Client: The site on this SPOR domain-containing protein from Acinetobacter haemolyticus mixes positive and negative charges with greasy patches. How does a nanobody satisfy them all?

The target: MVIVEAPSEASAPVSNDPAAAVAAEENPPQPHQASFILQVRSYPDPDSADARRAEIILNGLSADVVKSVENGKIWYRVVSGPYDSQDAAVAAQQTLQHSGIDSIVVKR

The starting nanobody: QVQLQESGGGLVQAGGSLRLSCAASGSISSNADMGWYRQAPGKQREFVAISISAFTVYAGSVKGRFTISRDNAKNTVYLQMNSLEPEDTAVYYCNVFQRTIDYWGQGTQVTVSA

This is the structural model for those sequences.
């Protein structure tokens, strides 16, 4: 199992707005607050990403497609999550692996 | 480690057919993504067709004319290309994705003459 801490593409620190404490009970930093996702694959086309997303959902897990731009090219990344702990992410990863879907656990 | 060998490219007249093959060395999972992409001169590499688990997905421009298939026993993916048009002229690349790693072939040239 490989765990990779994702660089913050959307710049999740986006706002340390004190009012955003409504969404969280507290101020940064929260050193023990962890969020994990599974990265499955990036596809250059949306239909392939959607097919993989659909398969993950059929396995009973959440899935989403996240767009990103790299060197002027749009990519469609299939992810599953978020998960509240590494153990939860690993369990989901194992569920996908039984269906032949490889993924990387990424800490956010 | 996986190495890919494409074959089956060549020159064909419009309306004709070609079958591309991509043989993989090494161990290939039966649930690996196996697909075809192409790059025409002066353009970015574009998606053609992919086998994802039980799904097949095609680019709109080739749907109904191209068929992807795979033979897991031979670690080989095929692209049957029918009703070829000059716009299909490109270098066609095989791609395998497994264990979170992309593997690419060196490409095979397809040229469709009017």

Consultant: It has to offset the water that charged groups lose on burial, while fitting the nonpolar surface between them. The structures here are computed, as is every verdict on whether binding rises, falls or holds. Numbering runs sequentially along each chain, with no antibody scheme.

Client: Every swap is in the binder, and each candidate is compared with the best so far, the baseline. Does serine 53 to glycine, in CDR2, undermine what the baseline does well?

Consultant: No, it is predicted to build on it, and becomes the baseline. Ser53 hydrogen-bonds to target Glu55, whereas glycine only grazes Glu55 and Arg52. The contacts don't explain the gain; perhaps the loop settles more easily.

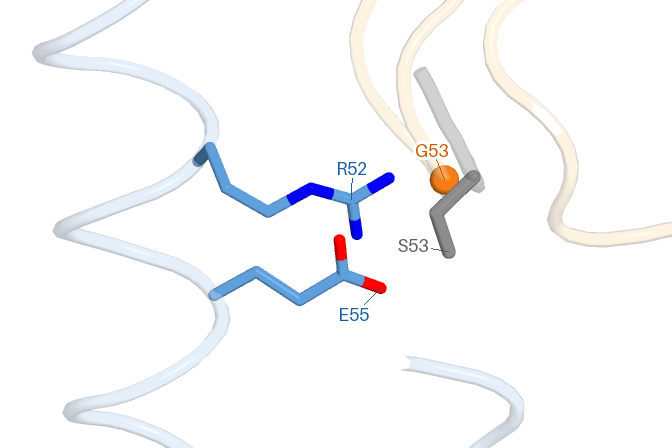
Serine 53 to glycine near target Arg52 and Glu55, with the old side chain gray, the new one orange and target residues blue. Each close-up shows one of several predicted models, with close polar atoms joined by dashes; the text goes by what most predictions agree on, which may be fewer bonds.

Client: Does asparagine 31 to tyrosine, in CDR1, leave binding unchanged?

Consultant: Yes, about unchanged in the prediction, so Asn31 stays. It hydrogen-bonds to the backbone of target Ser99 and rests against Gly100. Tyrosine lies against both, and that packing may offset the lost bond.

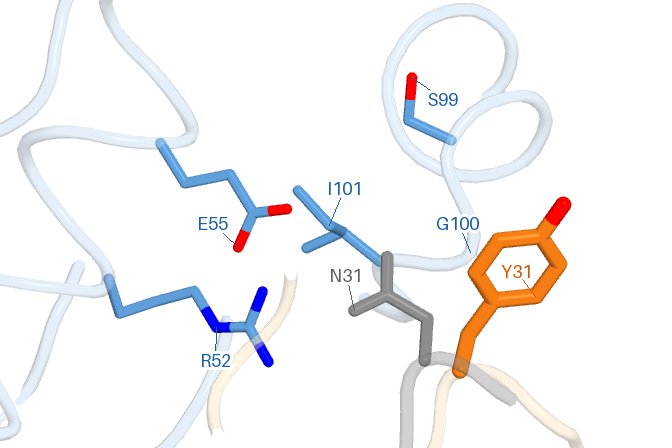
Asparagine 31 to tyrosine near target Ser99 and Gly100.

Client: Hypothetically, would aspartate 33 to valine, in CDR1, make binding worse or better?

Consultant: Far worse, by prediction. Asp33 forms salt bridges with target Arg41 and Arg52 and hydrogen-bonds to Tyr43. Valine can do neither, and no reliable bound arrangement emerges, suggesting that this carboxylate anchors the interface.

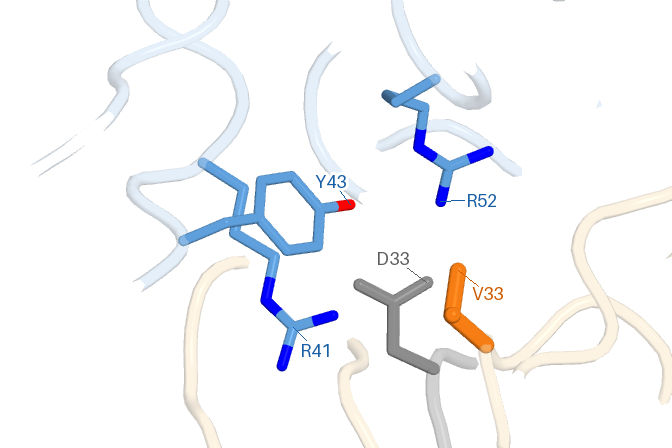
Aspartate 33 to valine with target Arg41, Tyr43 and Arg52.

Client: Does glycine 53 to lysine weaken the baseline?

Consultant: Yes, predicted binding falls. Where glycine hardly touches, lysine gains a salt bridge to target Glu55 and a hydrogen bond to the Ser99 backbone. Since glycine also beats serine, flexibility or smallness may matter more here than added bonds.

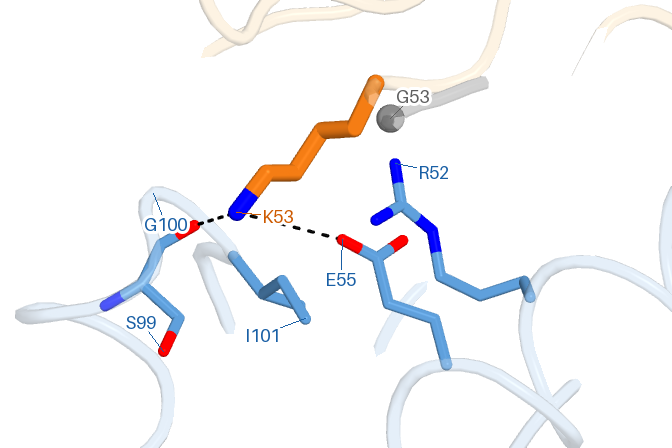
Glycine 53 to lysine near target Glu55 and Ser99.

Client: Is binding the same after arginine 99 to glycine, in CDR3?

Consultant: No, predicted binding goes up, and this becomes the baseline. Both residues hydrogen-bond through their backbone to target Asp102. Elsewhere, binder Asn31 now reaches target Ile101, and binder Ile52 reaches target Ala51. Shedding the long side chain may allow closer seating.

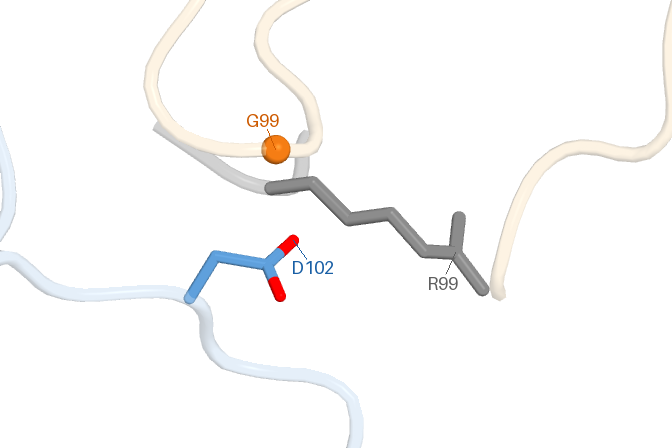
Arginine 99 to glycine beside target Asp102, with the old binder laid onto the new pose.

Client: Would threonine 100 to aspartate, next door, be worse or better?

Consultant: Much worse, as modelled. Thr100 sits against target Asp102, Ser103 and Ile104. Aspartate keeps only Ile104 of these and picks up Val14. A negative charge probably sits badly between an acid and a greasy side chain.

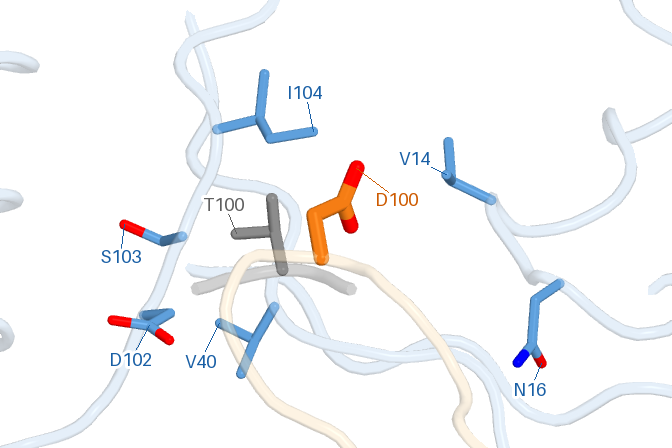
Threonine 100 to aspartate with target Val14, Asp102, Ser103 and Ile104.

Client: Does alanine 54 to arginine, in CDR2, undercut the baseline?

Consultant: No, it improves predicted binding and is carried forward. Arginine keeps alanine's backbone hydrogen bond to target Glu55, adds a salt bridge to it, and lies along Glu55 and Leu58. A charged tip on a long hydrocarbon stem seems well suited to this stretch of helix.

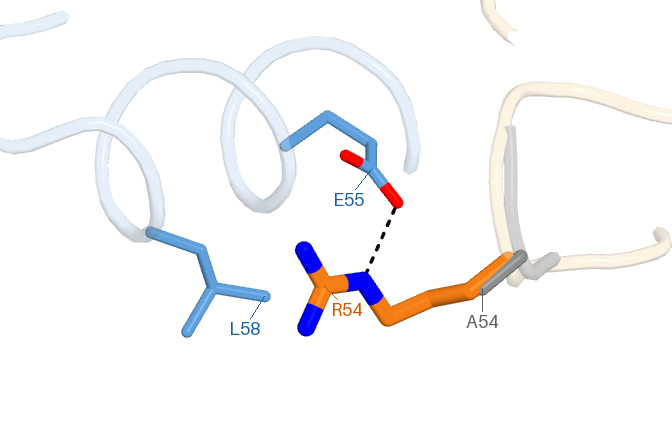
Alanine 54 to arginine beside target Glu55 and Leu58.

Client: Does asparagine 31 to tryptophan leave binding where it is?

Consultant: No, computed binding goes down. In this baseline, Asn31 hydrogen-bonds to target Arg52 as well as the Ser99 backbone, and touches Gly100 and Ile101. Tryptophan merely rests on Ser99 and Gly100. Tyrosine's tie came against a baseline with fewer Asn31 bonds, so either the larger ring or the greater loss could explain the difference.

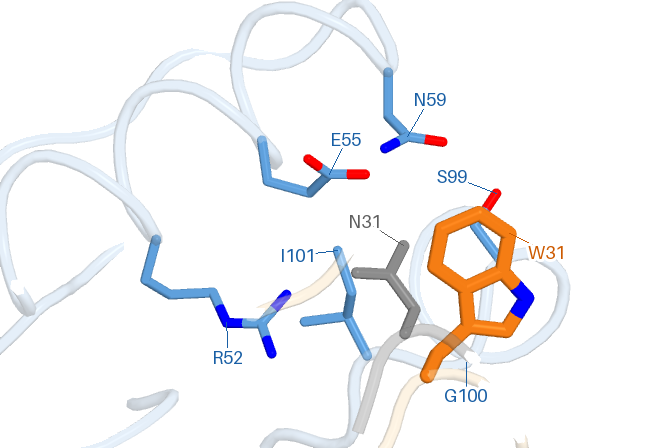
Asparagine 31 to tryptophan with target Arg52, Ser99, Gly100 and Ile101.

Client: Would the binder's aspartate 102 to tryptophan, in CDR3, hurt or help?

Consultant: It is predicted to hurt badly. A salt bridge to target Arg41 gives way to simple packing. Binder Tyr37 gains a hydrogen bond to Arg41 and binder Phe97 touches target Val40, but these apparently cannot replace the charge pairing.

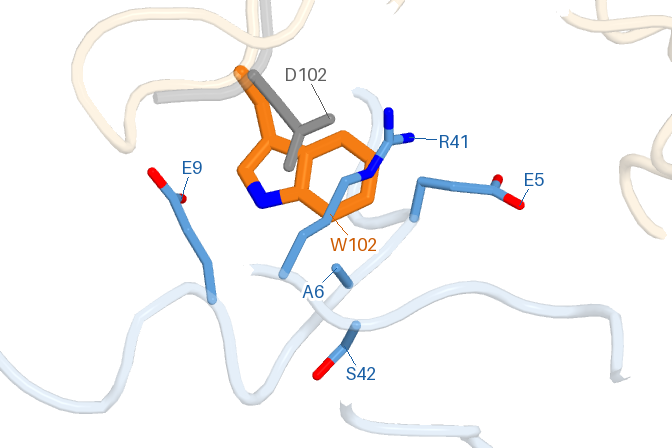
Aspartate 102 to tryptophan near target Arg41 and Ser42, with the old binder laid onto the new pose.

Client: Does glutamine 98 to arginine, in CDR3, undermine the baseline?

Consultant: No, it keeps pace in the prediction, and Gln98 stays. Either residue only brushes target Asp102, so the added charge finds no salt bridge. Binder Asp33 gains packing against target Arg41, without evident benefit.

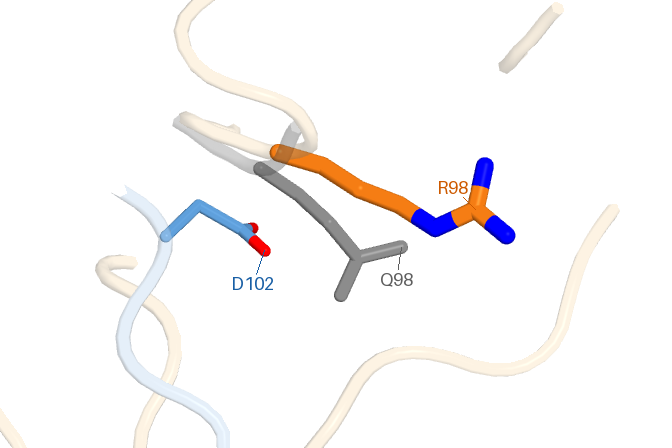
Glutamine 98 to arginine near target Asp102.

Client: Does binding hold steady with phenylalanine 55 to tyrosine, in CDR2?

Consultant: Yes, predicted binding is much the same, and Phe55 remains. Its ring covers target Ala51, Ala54, Glu55 and Leu58. Tyrosine covers all but Leu58, seemingly enough, and its hydroxyl adds no bond.

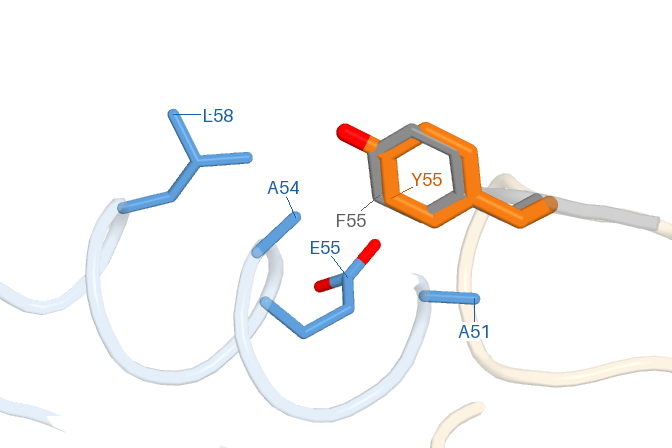
Phenylalanine 55 to tyrosine against target Ala51, Ala54, Glu55 and Leu58.

Client: Hypothetically, is phenylalanine 97 to arginine, in CDR3, worse or better?

Consultant: Far worse, computationally. Phe97 lies against target Arg41, and aromatic rings make good neighbours for arginine. The swap yields no trustworthy pose, plausibly because it trades that ring for a repelling positive charge.

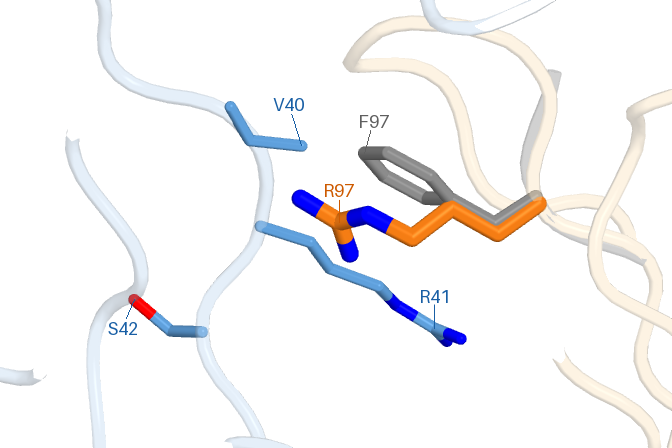
Phenylalanine 97 to arginine near target Val40, Arg41 and Ser42, with the variant laid onto the earlier design's pose.

Client: Does isoleucine 52 to glutamate, in CDR2, erode what the baseline achieves?

Consultant: Yes, it lowers predicted binding. Ile52 nestles among target Tyr43, Ser48, Ala51 and Arg52. Glutamate hydrogen-bonds to Tyr43 and pairs with Arg52, but leaves Ser48 and Ala51, while binder Asn31 loses its hydrogen bonds to target Arg52 and Ser99. The new bonds seem to cost more than they return.

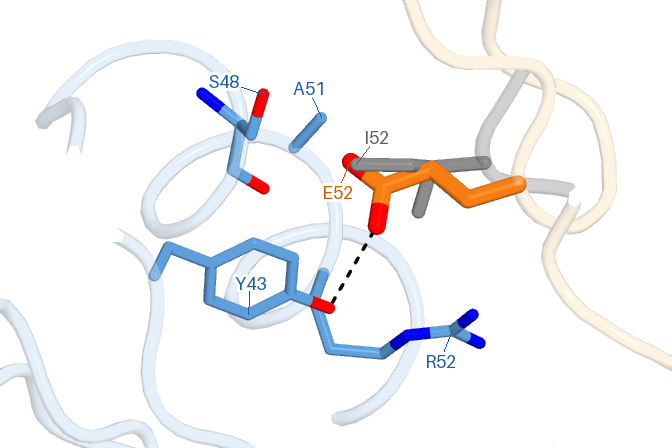
Isoleucine 52 to glutamate among target Tyr43, Ser48, Ala51 and Arg52.

Client: Does asparagine 95 to phenylalanine, in CDR3, leave binding unchanged?

Consultant: No, modelled binding drops. Asn95 hydrogen-bonds to target Arg41, whereas phenylalanine finds no lasting contact. Binder Phe47 also leaves target Asp45, and binder Thr100 leaves target Asp102 and Ser103, hinting that the bulk shifts the fit.

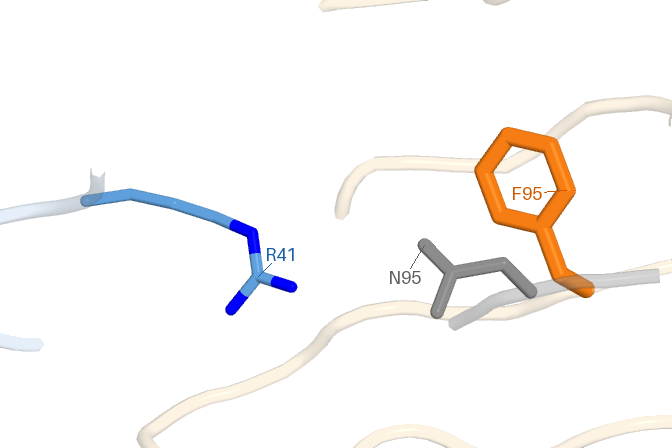
Asparagine 95 to phenylalanine near target Arg41.

Client: Would isoleucine 52 to arginine make a worse binder or a better one?

Consultant: A far worse one, by prediction. Arginine reaches target Glu55 for a salt bridge, but sits close to the like charge of target Arg52 and abandons isoleucine's other contacts. Binder Ile50 gains target Tyr43, while binder Asn31 loses target Arg52 and Ile101. With either charge faring poorly, this spot appears to prefer a nonpolar filling.

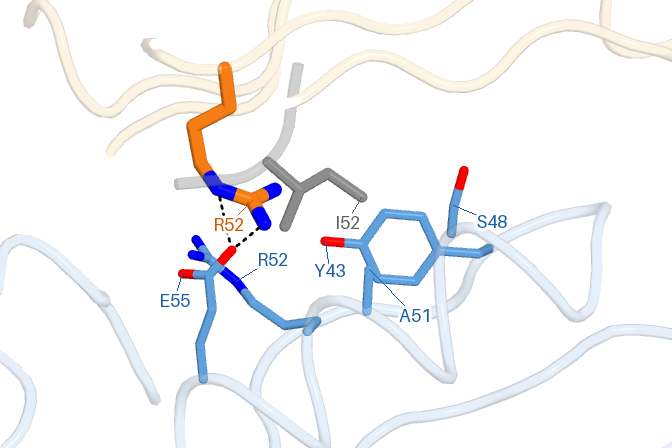
Isoleucine 52 to arginine with target Tyr43, Ser48, Ala51, Arg52 and Glu55.

Client: Does aspartate 33 to glutamate undermine the baseline?

Consultant: Yes, predicted binding declines. Glutamate keeps the salt bridges to target Arg41 and Arg52 and the bond to Tyr43. But it also presses on Arg52, and binder Asn31 loses its hydrogen bonds to target Arg52 and Ser99. Valine's result suggests that charge matters; this suggests that length does too.

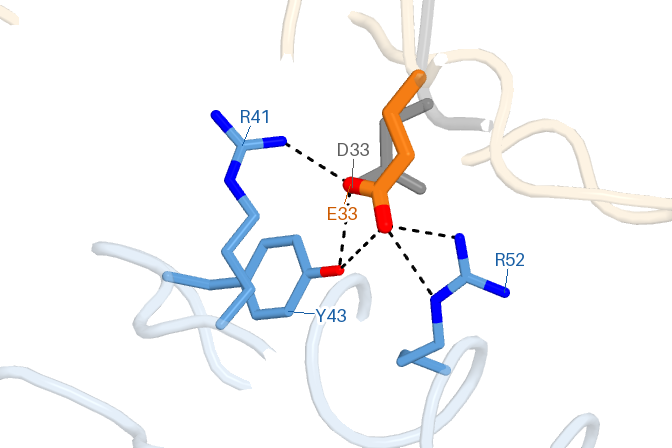
Aspartate 33 to glutamate with target Arg41, Tyr43 and Arg52.

Client: Is binding unchanged by phenylalanine 97 to tyrosine?

Consultant: Yes, roughly, as computed, so Phe97 stays. Both rings lie against target Arg41, and tyrosine adds a hydrogen bond to the Val40 backbone for no clear gain. The ring is probably what counts.

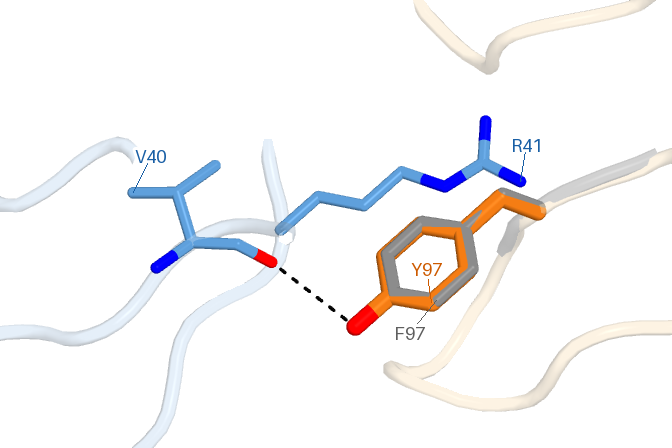
Phenylalanine 97 to tyrosine beside target Val40 and Arg41.

Client: Would phenylalanine 55 to leucine be worse or better?

Consultant: Worse, in the prediction. Of phenylalanine's contacts, leucine retains only target Ala51. Binder Ile50 gains target Tyr43, but binder Arg54 loses its backbone bond to target Glu55 and its packing on Glu55 and Leu58. A broad ring may both cover the helix and support its neighbour.

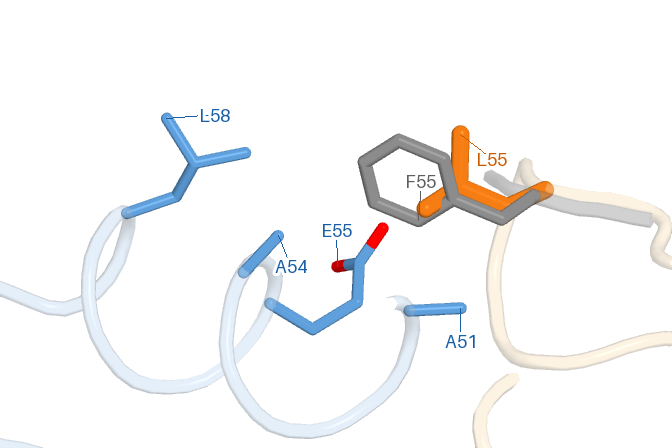
Phenylalanine 55 to leucine against target Ala51, Ala54, Glu55 and Leu58.

Client: Which design comes out best overall?

Consultant: The one combining serine 53 to glycine, arginine 99 to glycine and alanine 54 to arginine. It is predicted to bind far better than the start, with a confidently modelled interface.

Its sequence: QVQLQESGGGLVQAGGSLRLSCAASGSISSNADMGWYRQAPGKQREFVAISIGRFTVYAGSVKGRFTISRDNAKNTVYLQMNSLEPEDTAVYYCNVFQGTIDYWGQGTQVTVSA

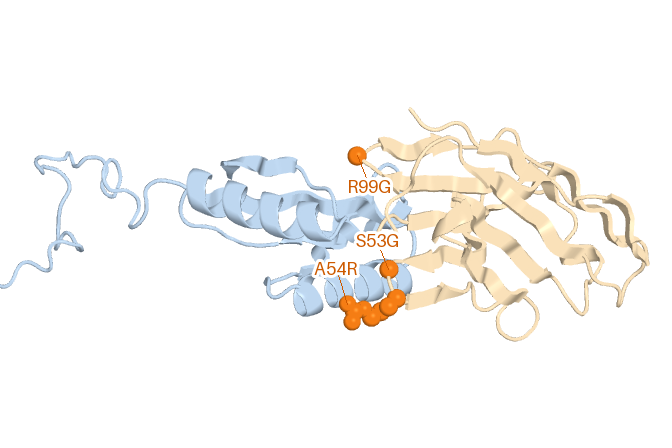
The final complex, with the target pale blue, the binder pale orange and side chains that differ from the start as orange spheres.

Client: So what does this target want from a binder?

Consultant: The predictions favor surrounding target Arg41 with the binder's Asp33, Asp102, Asn95 and an aromatic ring at 97, with the short Asp33 also holding target Arg52 and Tyr43. Along the target's helix, they favor nonpolar isoleucine at binder position 52, arginine at 54 to meet target Glu55, and phenylalanine or tyrosine at 55. They also favor glycine at binder positions 53 and 99, a compact hydrogen-bonding asparagine at 31, and neutral threonine at 100.

They argue against removing either aspartate's charge, lengthening Asp33, shrinking Phe55, or putting phenylalanine at 95 or tryptophan at 31. Avoid, too, either charge at binder position 52, a positive one at 53 or 97, and a negative one at 100. A new salt bridge appears to help only when the surrounding fit survives.